# Covering a greasy, tryptophan-rich face of a DUF423 protein

## The surface to be covered

The binder covers a mostly hydrophobic face of its target, built from helices and a short loop. One end is lined with aliphatic side chains, cysteines and a phenylalanine. The other is dominated by two tryptophans, with an arginine beside them offering a positive charge. The target is the DUF423 domain-containing protein from Nibricoccus aquaticus, and the binder is a small helical protein.

Target sequence: MGRMKAAAGILGLTGLALGAFGAHALKSRLSAAGTLTNWETAVHYHLIHAVALLALAAINTLPASRSARWHDRAALSWIIGACCFSGSLYLMALGGPRWLWPVTPLGGLFLLAGWGCLLVREQSSDSADKKI

Starting binder sequence: SSLLDIMIESAEEMAEEVEDEGLAEYIKAVVKILRIFKALIESPGLISPEELAEIEAKPDEAADLLEEGEVEEAKEQLDFVEEEVKAIIEARQ

Computed backbone of the complex, before any changes:
Amino acid sequence: MGRMKAAAGILGLTGLALGAFGAHALKSRLSAAGTLTNWETAVHYHLIHAVALLALAAINTLPASRSARWHDRAALSWIIGACCFSGSLYLMALGGPRWLWPVTPLGGLFLLAGWGCLLVREQSSDSADKKI
Amino acid sequence: SSLLDIMIESAEEMAEEVEDEGLAEYIKAVVKILRIFKALIESPGLISPEELAEIEAKPDEAADLLEEGEVEEAKEQLDFVEEEVKAIIEARQ
């Protein structure tokens, strides 16, 4: 529970910092390399999933949240997905190894799988018990 | 323990869970890419700049093969690269 909120905080902080670097300190370098758009895409998915993870942490505090196993799976999948997707794009945008590009679509698969975990329906009598 | 270890272990698990064999084999190839990257970043100073440039050129070819759908050939090239990197690191530890 607190681990999910902490992870969202870390992703939020790092995503904002990297976004600011791309808009300011790194902008001319990324533009000259032709990779500014890739960097911006990485920041976009990074921050979207930081917010998604924070929202999921909030959902887990609700009395009817007996899908904790699937929420933990979604959170892990989003964290791994963001690291793979955005991490590979950041590295390549700065002139790092281009051979990492296949890691980006793997990251996309993890992000999709995380959202898929939220679609798992679960019926539980424990929802009524939590109101007591 | 390390972020890369978690990424590798989770990708291996995903490869075992997916039903499509082509996708599973693609994921396994990307796991090899991650292992090579991990070996390089965990052994700073053991690989000269010239060797690093040569090593990075070979995985570039494998990544291109993955884009073309030549997964088995890409895996073979990545296995060769992984073996070469491990041999260099072991000789210099």

Everything below, structures and outcomes alike, is computed by a structure prediction model rather than measured, and real binding may differ.

In the starting design, the binder's helix 1 lies along the target's Ile80, Cys83, Cys84, Leu109 and Phe110. Helix 2 runs through the middle, where Ile27 and Val30 meet the target's Leu106 and Ile33 and Phe37 reach its Trp99 and Leu100. Helix 3 closes over the target's Trp99 and Trp101, with Asp60 hydrogen-bonding to the backbone of Trp99. Each design below is made from the best design so far and compared with it.

## From Phe110 to Trp99

The first design combines Ser10Leu on helix 1, Ile33Tyr on helix 2 and Glu56Asp on helix 3. It scores far below the start, which remains the best design so far. Originally, the binder's Ser10 touches the target's Ile80 and Phe110, Ile33 sits against Trp99, Leu100 and Pro102, and Glu56 lies on Trp99. The model offers no trustworthy placement for the replacements. Tyrosine is bulkier and more polar than isoleucine, which may suit this greasy spot poorly, but the three changes are not separated.

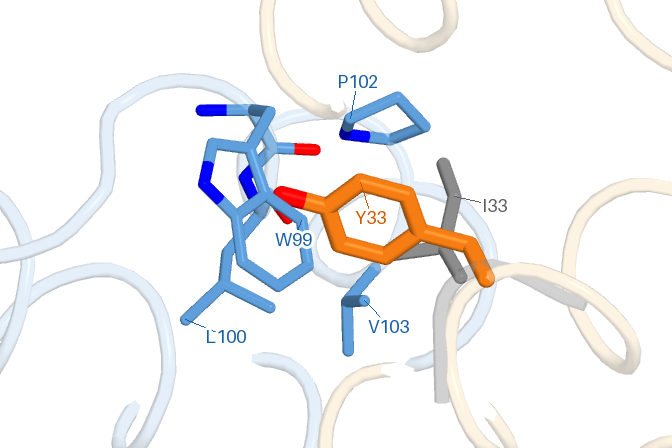
Ile33Tyr laid onto the earlier design's pose, with the old side chain gray, the new one orange and the target's Trp99, Leu100, Pro102 and Val103 blue. Throughout, dashed lines are the polar contacts of just the one model drawn; the description keeps to bonds found in a majority of the models.

Next comes a single substitution, Ser43Asn, in a binder loop. This design scores above the start and becomes the best design so far, so Asn43 is carried forward. Neither serine nor asparagine has a lasting contact with the target, and the binder's Ile6 even loses its contact with the target's Ile80. The contacts do not explain the gain.

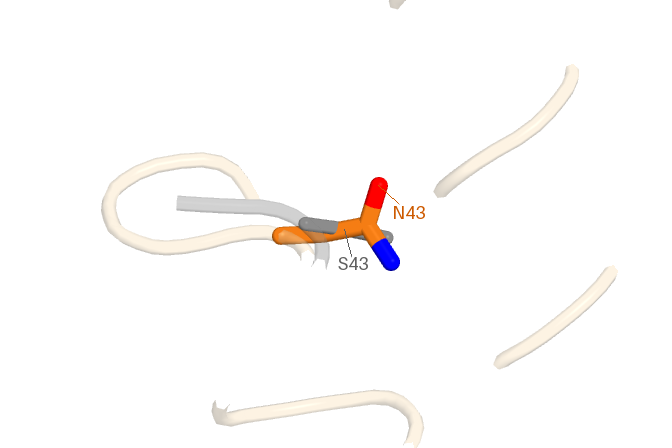
Ser43Asn in the binder's loop, with no target residue close enough to be drawn.

Leu3Phe on helix 1 is then paired with Ile33Val on helix 2. The pair scores far below the best design so far and is dropped. Phe3 gains ground, touching the target's Ile79 and Ile80 as well as the Cys83 that Leu3 already met. Val33 keeps the target's Trp99 and Leu100 but loses Pro102, and the binder's Met7 lets go of Cys84. Valine's smaller side chain may fill the space less well, though the larger Phe3 could equally be at fault.

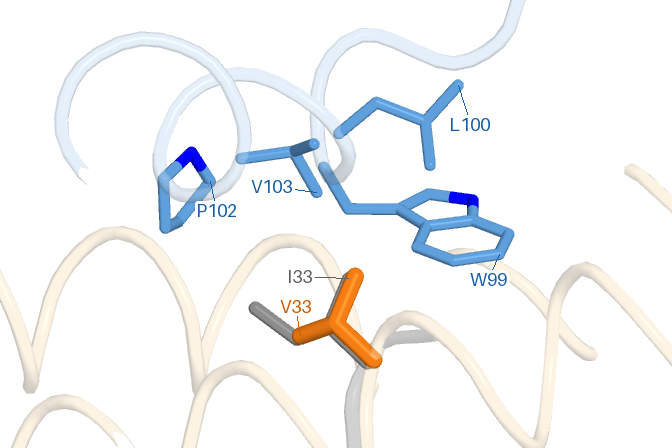
Ile33Val beside the target's Trp99, Leu100, Pro102 and Val103.

Another two-part design joins Ala11Asp on helix 1 to Asp60Ser on helix 3. It scores far below the best design so far, and neither change is kept. Ala11 rests on the target's Phe110, while Asp60 lies against Trp99; the model cannot settle where their replacements go. A charged aspartate facing an aromatic ring is a likely cost, but the loss of charge at position 60 may matter too.

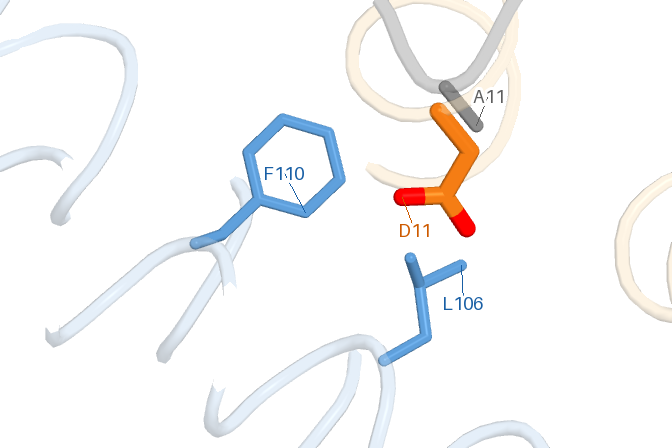
Ala11Asp laid onto the earlier design's pose, near the target's Leu106 and Phe110.

## The Leu76 end and the Trp99 end

Two helix 1 substitutions, Leu3Ile and Ser10Glu, come together in the next design. It scores above the best design so far and takes its place, so Ile3 and Glu10 are carried forward. Ile3 keeps the contact with the target's Cys83. Glu10 still touches the target's Ile80 and Phe110 and now reaches Leu76 as well, probably because glutamate is longer than serine. How much each change contributes remains open.

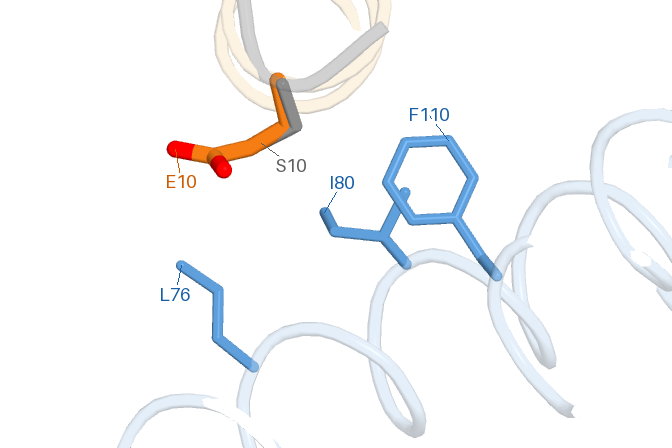
Ser10Glu beside the target's Leu76, Ile80 and Phe110.

Glu56Val, on helix 3, is tested alone. The design scores far below the best so far, and Glu56 stays. Both side chains lie against the target's Trp99, so the contact itself survives. What disappears is the polar, charged group, and the likely inference is that this position needs one beside the tryptophan.

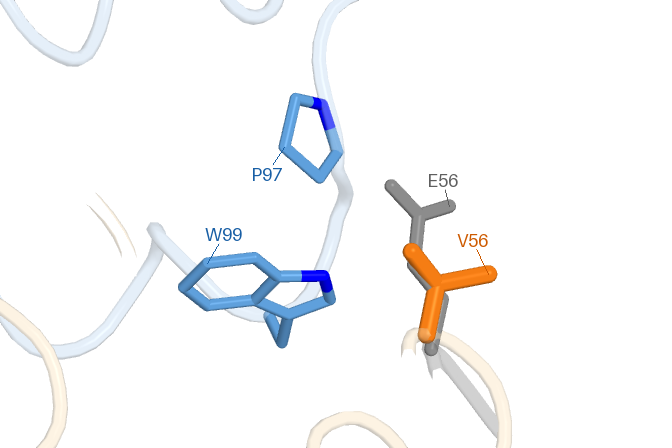
Glu56Val beside the target's Pro97 and Trp99.

A broader design brings in Glu17Gln on helix 1, Leu40Ser on helix 2 and Asp60Ile on helix 3. It too scores far below the best design so far, which is unchanged. Gln17 gives up a salt bridge with the target's Arg73, and Ser40 no longer reaches Trp99. Ile60 does touch Trp99, but it replaces an aspartate that hydrogen-bonds to that residue's backbone. The binder's Ile3 also loses the target's Cys83. Swapping charged side chains for uncharged ones probably costs something here, though no single change can be blamed.

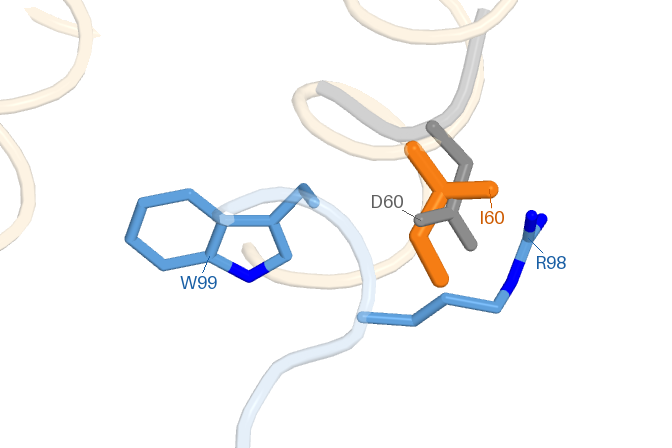
Asp60Ile beside the target's Arg98 and Trp99.

## The Leu106 and Leu109 stretch

Helix 2 receives Ile27His and Val30Tyr, and helix 3 receives Asp64Pro. Together they score far below the best design so far, and none is kept. Ile27 meets the target's Leu106, Val30 meets Pro102, Val103 and Leu106, and Asp64 forms a salt bridge with Arg98. No dependable position emerges for any of the new side chains. Proline is a poor fit inside a helix and cannot replace aspartate's charge, so it is one plausible culprit among three.

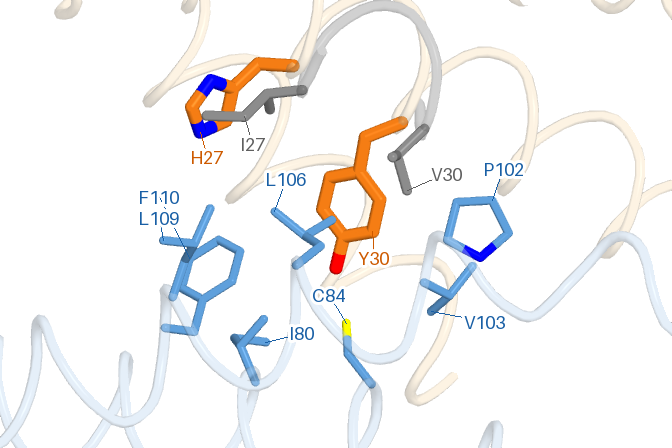
Val30Tyr and Ile27His laid onto the earlier design's pose, near the target's Ile80, Cys84, Pro102, Val103, Leu106, Leu109 and Phe110.

Met14Tyr on helix 1 and Ile27Trp on helix 2 form the next pair. This design scores far below the best so far, which stands. Met14 lies on the target's Leu109 and Phe110, and Ile27 on Leu106, but the model leaves both aromatic replacements without a convincing placement. Two bulky rings may simply be too large for this part of the interface; the pair does not show which matters more.

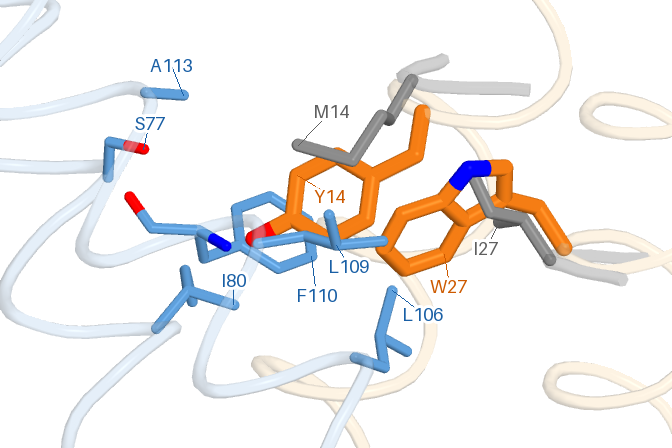
Met14Tyr and Ile27Trp laid onto the earlier design's pose, near the target's Ser77, Ile80, Leu106, Leu109, Phe110 and Ala113.

In the following design, Ile33Met on helix 2 accompanies Leu66Phe on helix 3. The result scores far below the best design so far, and both are left behind. Met33 holds the target's Trp99 and Pro102 but loses Leu100, while Phe66 adds Trp101 to its contact with Pro102. Nearby, the binder's Tyr26 gains a hydrogen bond to the backbone of Leu106, and Phe37 gains Pro97. Yet Phe37 and Leu40 both lose Trp99. That lost cover over a large aromatic side chain may outweigh the gains.

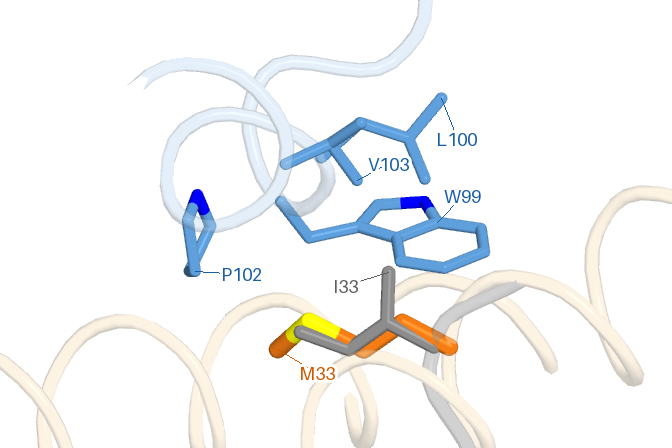
Ile33Met beside the target's Trp99, Leu100, Pro102 and Val103.

Position 27 returns on its own with Ile27Gln. The design scores far below the best so far, so isoleucine remains. Gln27 touches the target's Leu106 and also Leu109, while the binder's Ile3 loses Cys83. More contact does not help here, perhaps because a polar amide is being buried against two leucines.

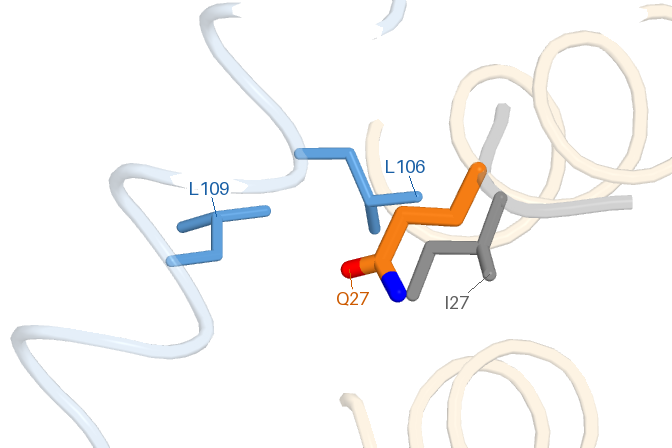
Ile27Gln beside the target's Leu106 and Leu109.

## Arg98 and the third helix

Asp64Ser is a lone substitution on helix 3. It scores below the best design so far, a plain loss rather than a large one, and Asp64 is retained. The aspartate forms a salt bridge with the target's Arg98; serine makes only slight contact with Trp101. Losing the negative charge opposite a positive one is the likely reason.

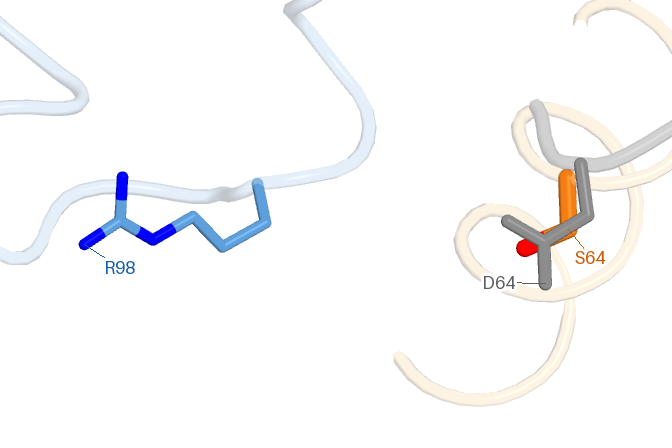
Asp64Ser beside the target's Arg98.

Three changes follow together: Glu56Asp and Pro59Ala on helix 3, and Arg92Asn on helix 4. This design scores above the best so far and replaces it, carrying all three forward. Asp56 hydrogen-bonds to the target's Trp99, where Glu56 only lay against it. Ala59 keeps the contact with Trp99 that Pro59 had, and position 92 has no lasting target contact before or after. The binder's unchanged Asp60 also gains a salt bridge with Arg98. These new polar links may account for the gain, but the credit belongs to the group.

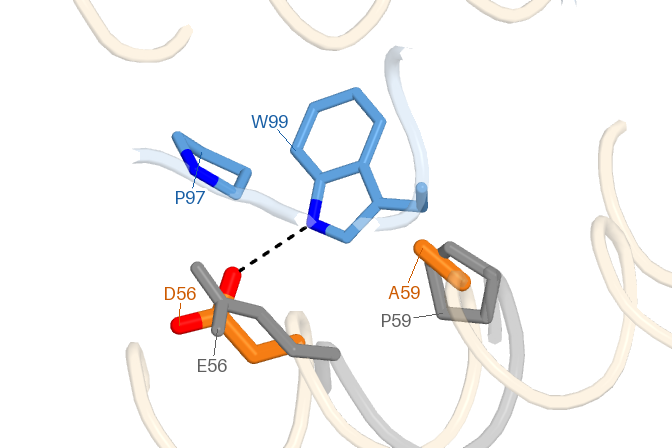
Glu56Asp and Pro59Ala beside the target's Pro97 and Trp99.

## Both ends of the interface

Glu10Ala on helix 1, Leu40Ile on helix 2 and Ala59Arg on helix 3 make up the next design. It scores far below the best so far, and the earlier residues stay. Ala10 keeps the target's Phe110 but not Leu76 or Ile80, Ile40 loses Trp99, and Arg59 still touches Trp99. The binder's Ile3 and Met7 let go of the cysteines, although Tyr26 gains Pro105 and Ala63 gains Pro102. Alanine's short side chain probably explains the lost reach at position 10, but not necessarily the whole drop.

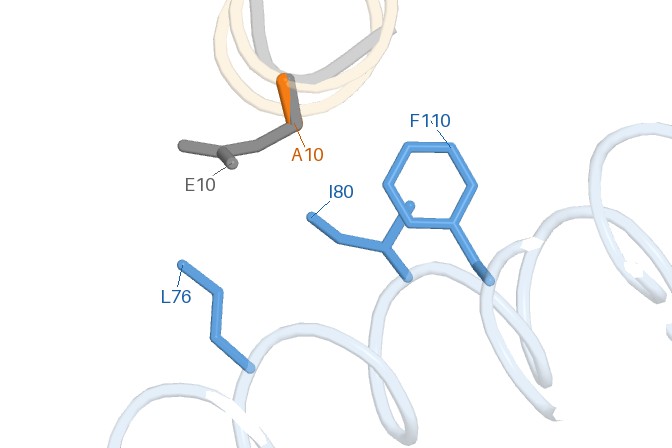
Glu10Ala beside the target's Leu76, Ile80 and Phe110.

Phe37Tyr on helix 2 is combined with Ala59Tyr on helix 3. Again the design scores far below the best so far, which is kept. Tyr37 holds the target's Trp99 and Leu100 but loses Leu91, and Tyr59 remains against Trp99. Elsewhere, the binder's Met7 loses Cys83 and Ile36 loses Trp99. The added polarity at 37 or the added bulk at 59 could be responsible.

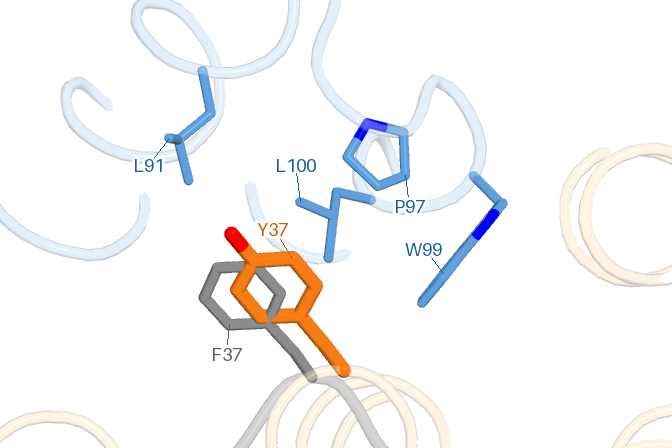
Phe37Tyr beside the target's Leu91, Pro97, Trp99 and Leu100.

Ile6Leu and Glu10Ser on helix 1 join Glu67Arg on helix 3. This design scores about level with the best so far, so the best design is not replaced. Leu6 settles more firmly on the target's Leu76 and Ile80, Ser10 gives up Leu76, and Arg67 stays on Trp101 as Glu67 did. A gain at position 6 may offset a loss at position 10, but the combined result cannot confirm it.

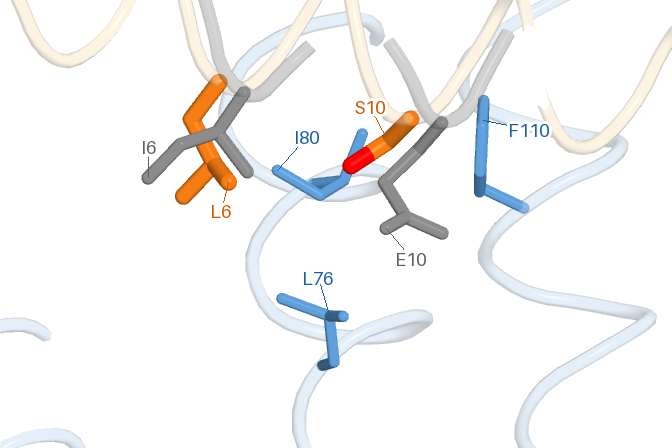
Glu10Ser and Ile6Leu beside the target's Leu76, Ile80 and Phe110.

## What this target wants from a binder

The overall best is the design carrying Leu3Ile, Ser10Glu, Ser43Asn, Glu56Asp, Pro59Ala and Arg92Asn, and it scores far above the start.

Final binder sequence: SSILDIMIEEAEEMAEEVEDEGLAEYIKAVVKILRIFKALIENPGLISPEELAEIDAKADEAADLLEEGEVEEAKEQLDFVEEEVKAIIEANQ

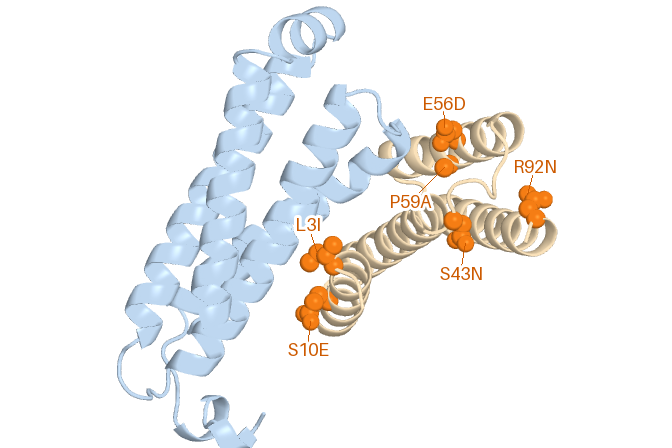
The whole final complex, with the target pale blue, the binder pale orange and the side chains that differ from the start as orange spheres.

The predictions favor a hydrophobic core on helix 2. Ile27 should stay aliphatic: glutamine fails there alone, and histidine and tryptophan fail in company. Ile33, Phe37 and Leu40 cover the target's Trp99 and are best left as they are, though their replacements were only ever tested alongside other changes. On helix 1, Ala11 and Met14 suit the target's Phe110, with a charge at 11 or a ring at 14 looking risky on similarly shared evidence. Position 10 is more forgiving: glutamate arrives with a gain, yet serine appears in a design that scores level.

Helix 3 needs acidic side chains around the target's Trp99 and Arg98. The evidence is clearest at 56, where valine alone is costly, and at 64, where serine alone does harm. Asp60 is worth keeping too, since both designs that replace it fall far behind, though never through that change alone. At 59, small alanine is the safer choice over arginine or tyrosine.

Above all, the predictions favor matching chemistry over collecting contacts. Several substitutions keep or even widen their touch on the target and still score far below. Asn43 is the reverse case, a gain with no contact to explain it, and is better treated as an observation than a rule.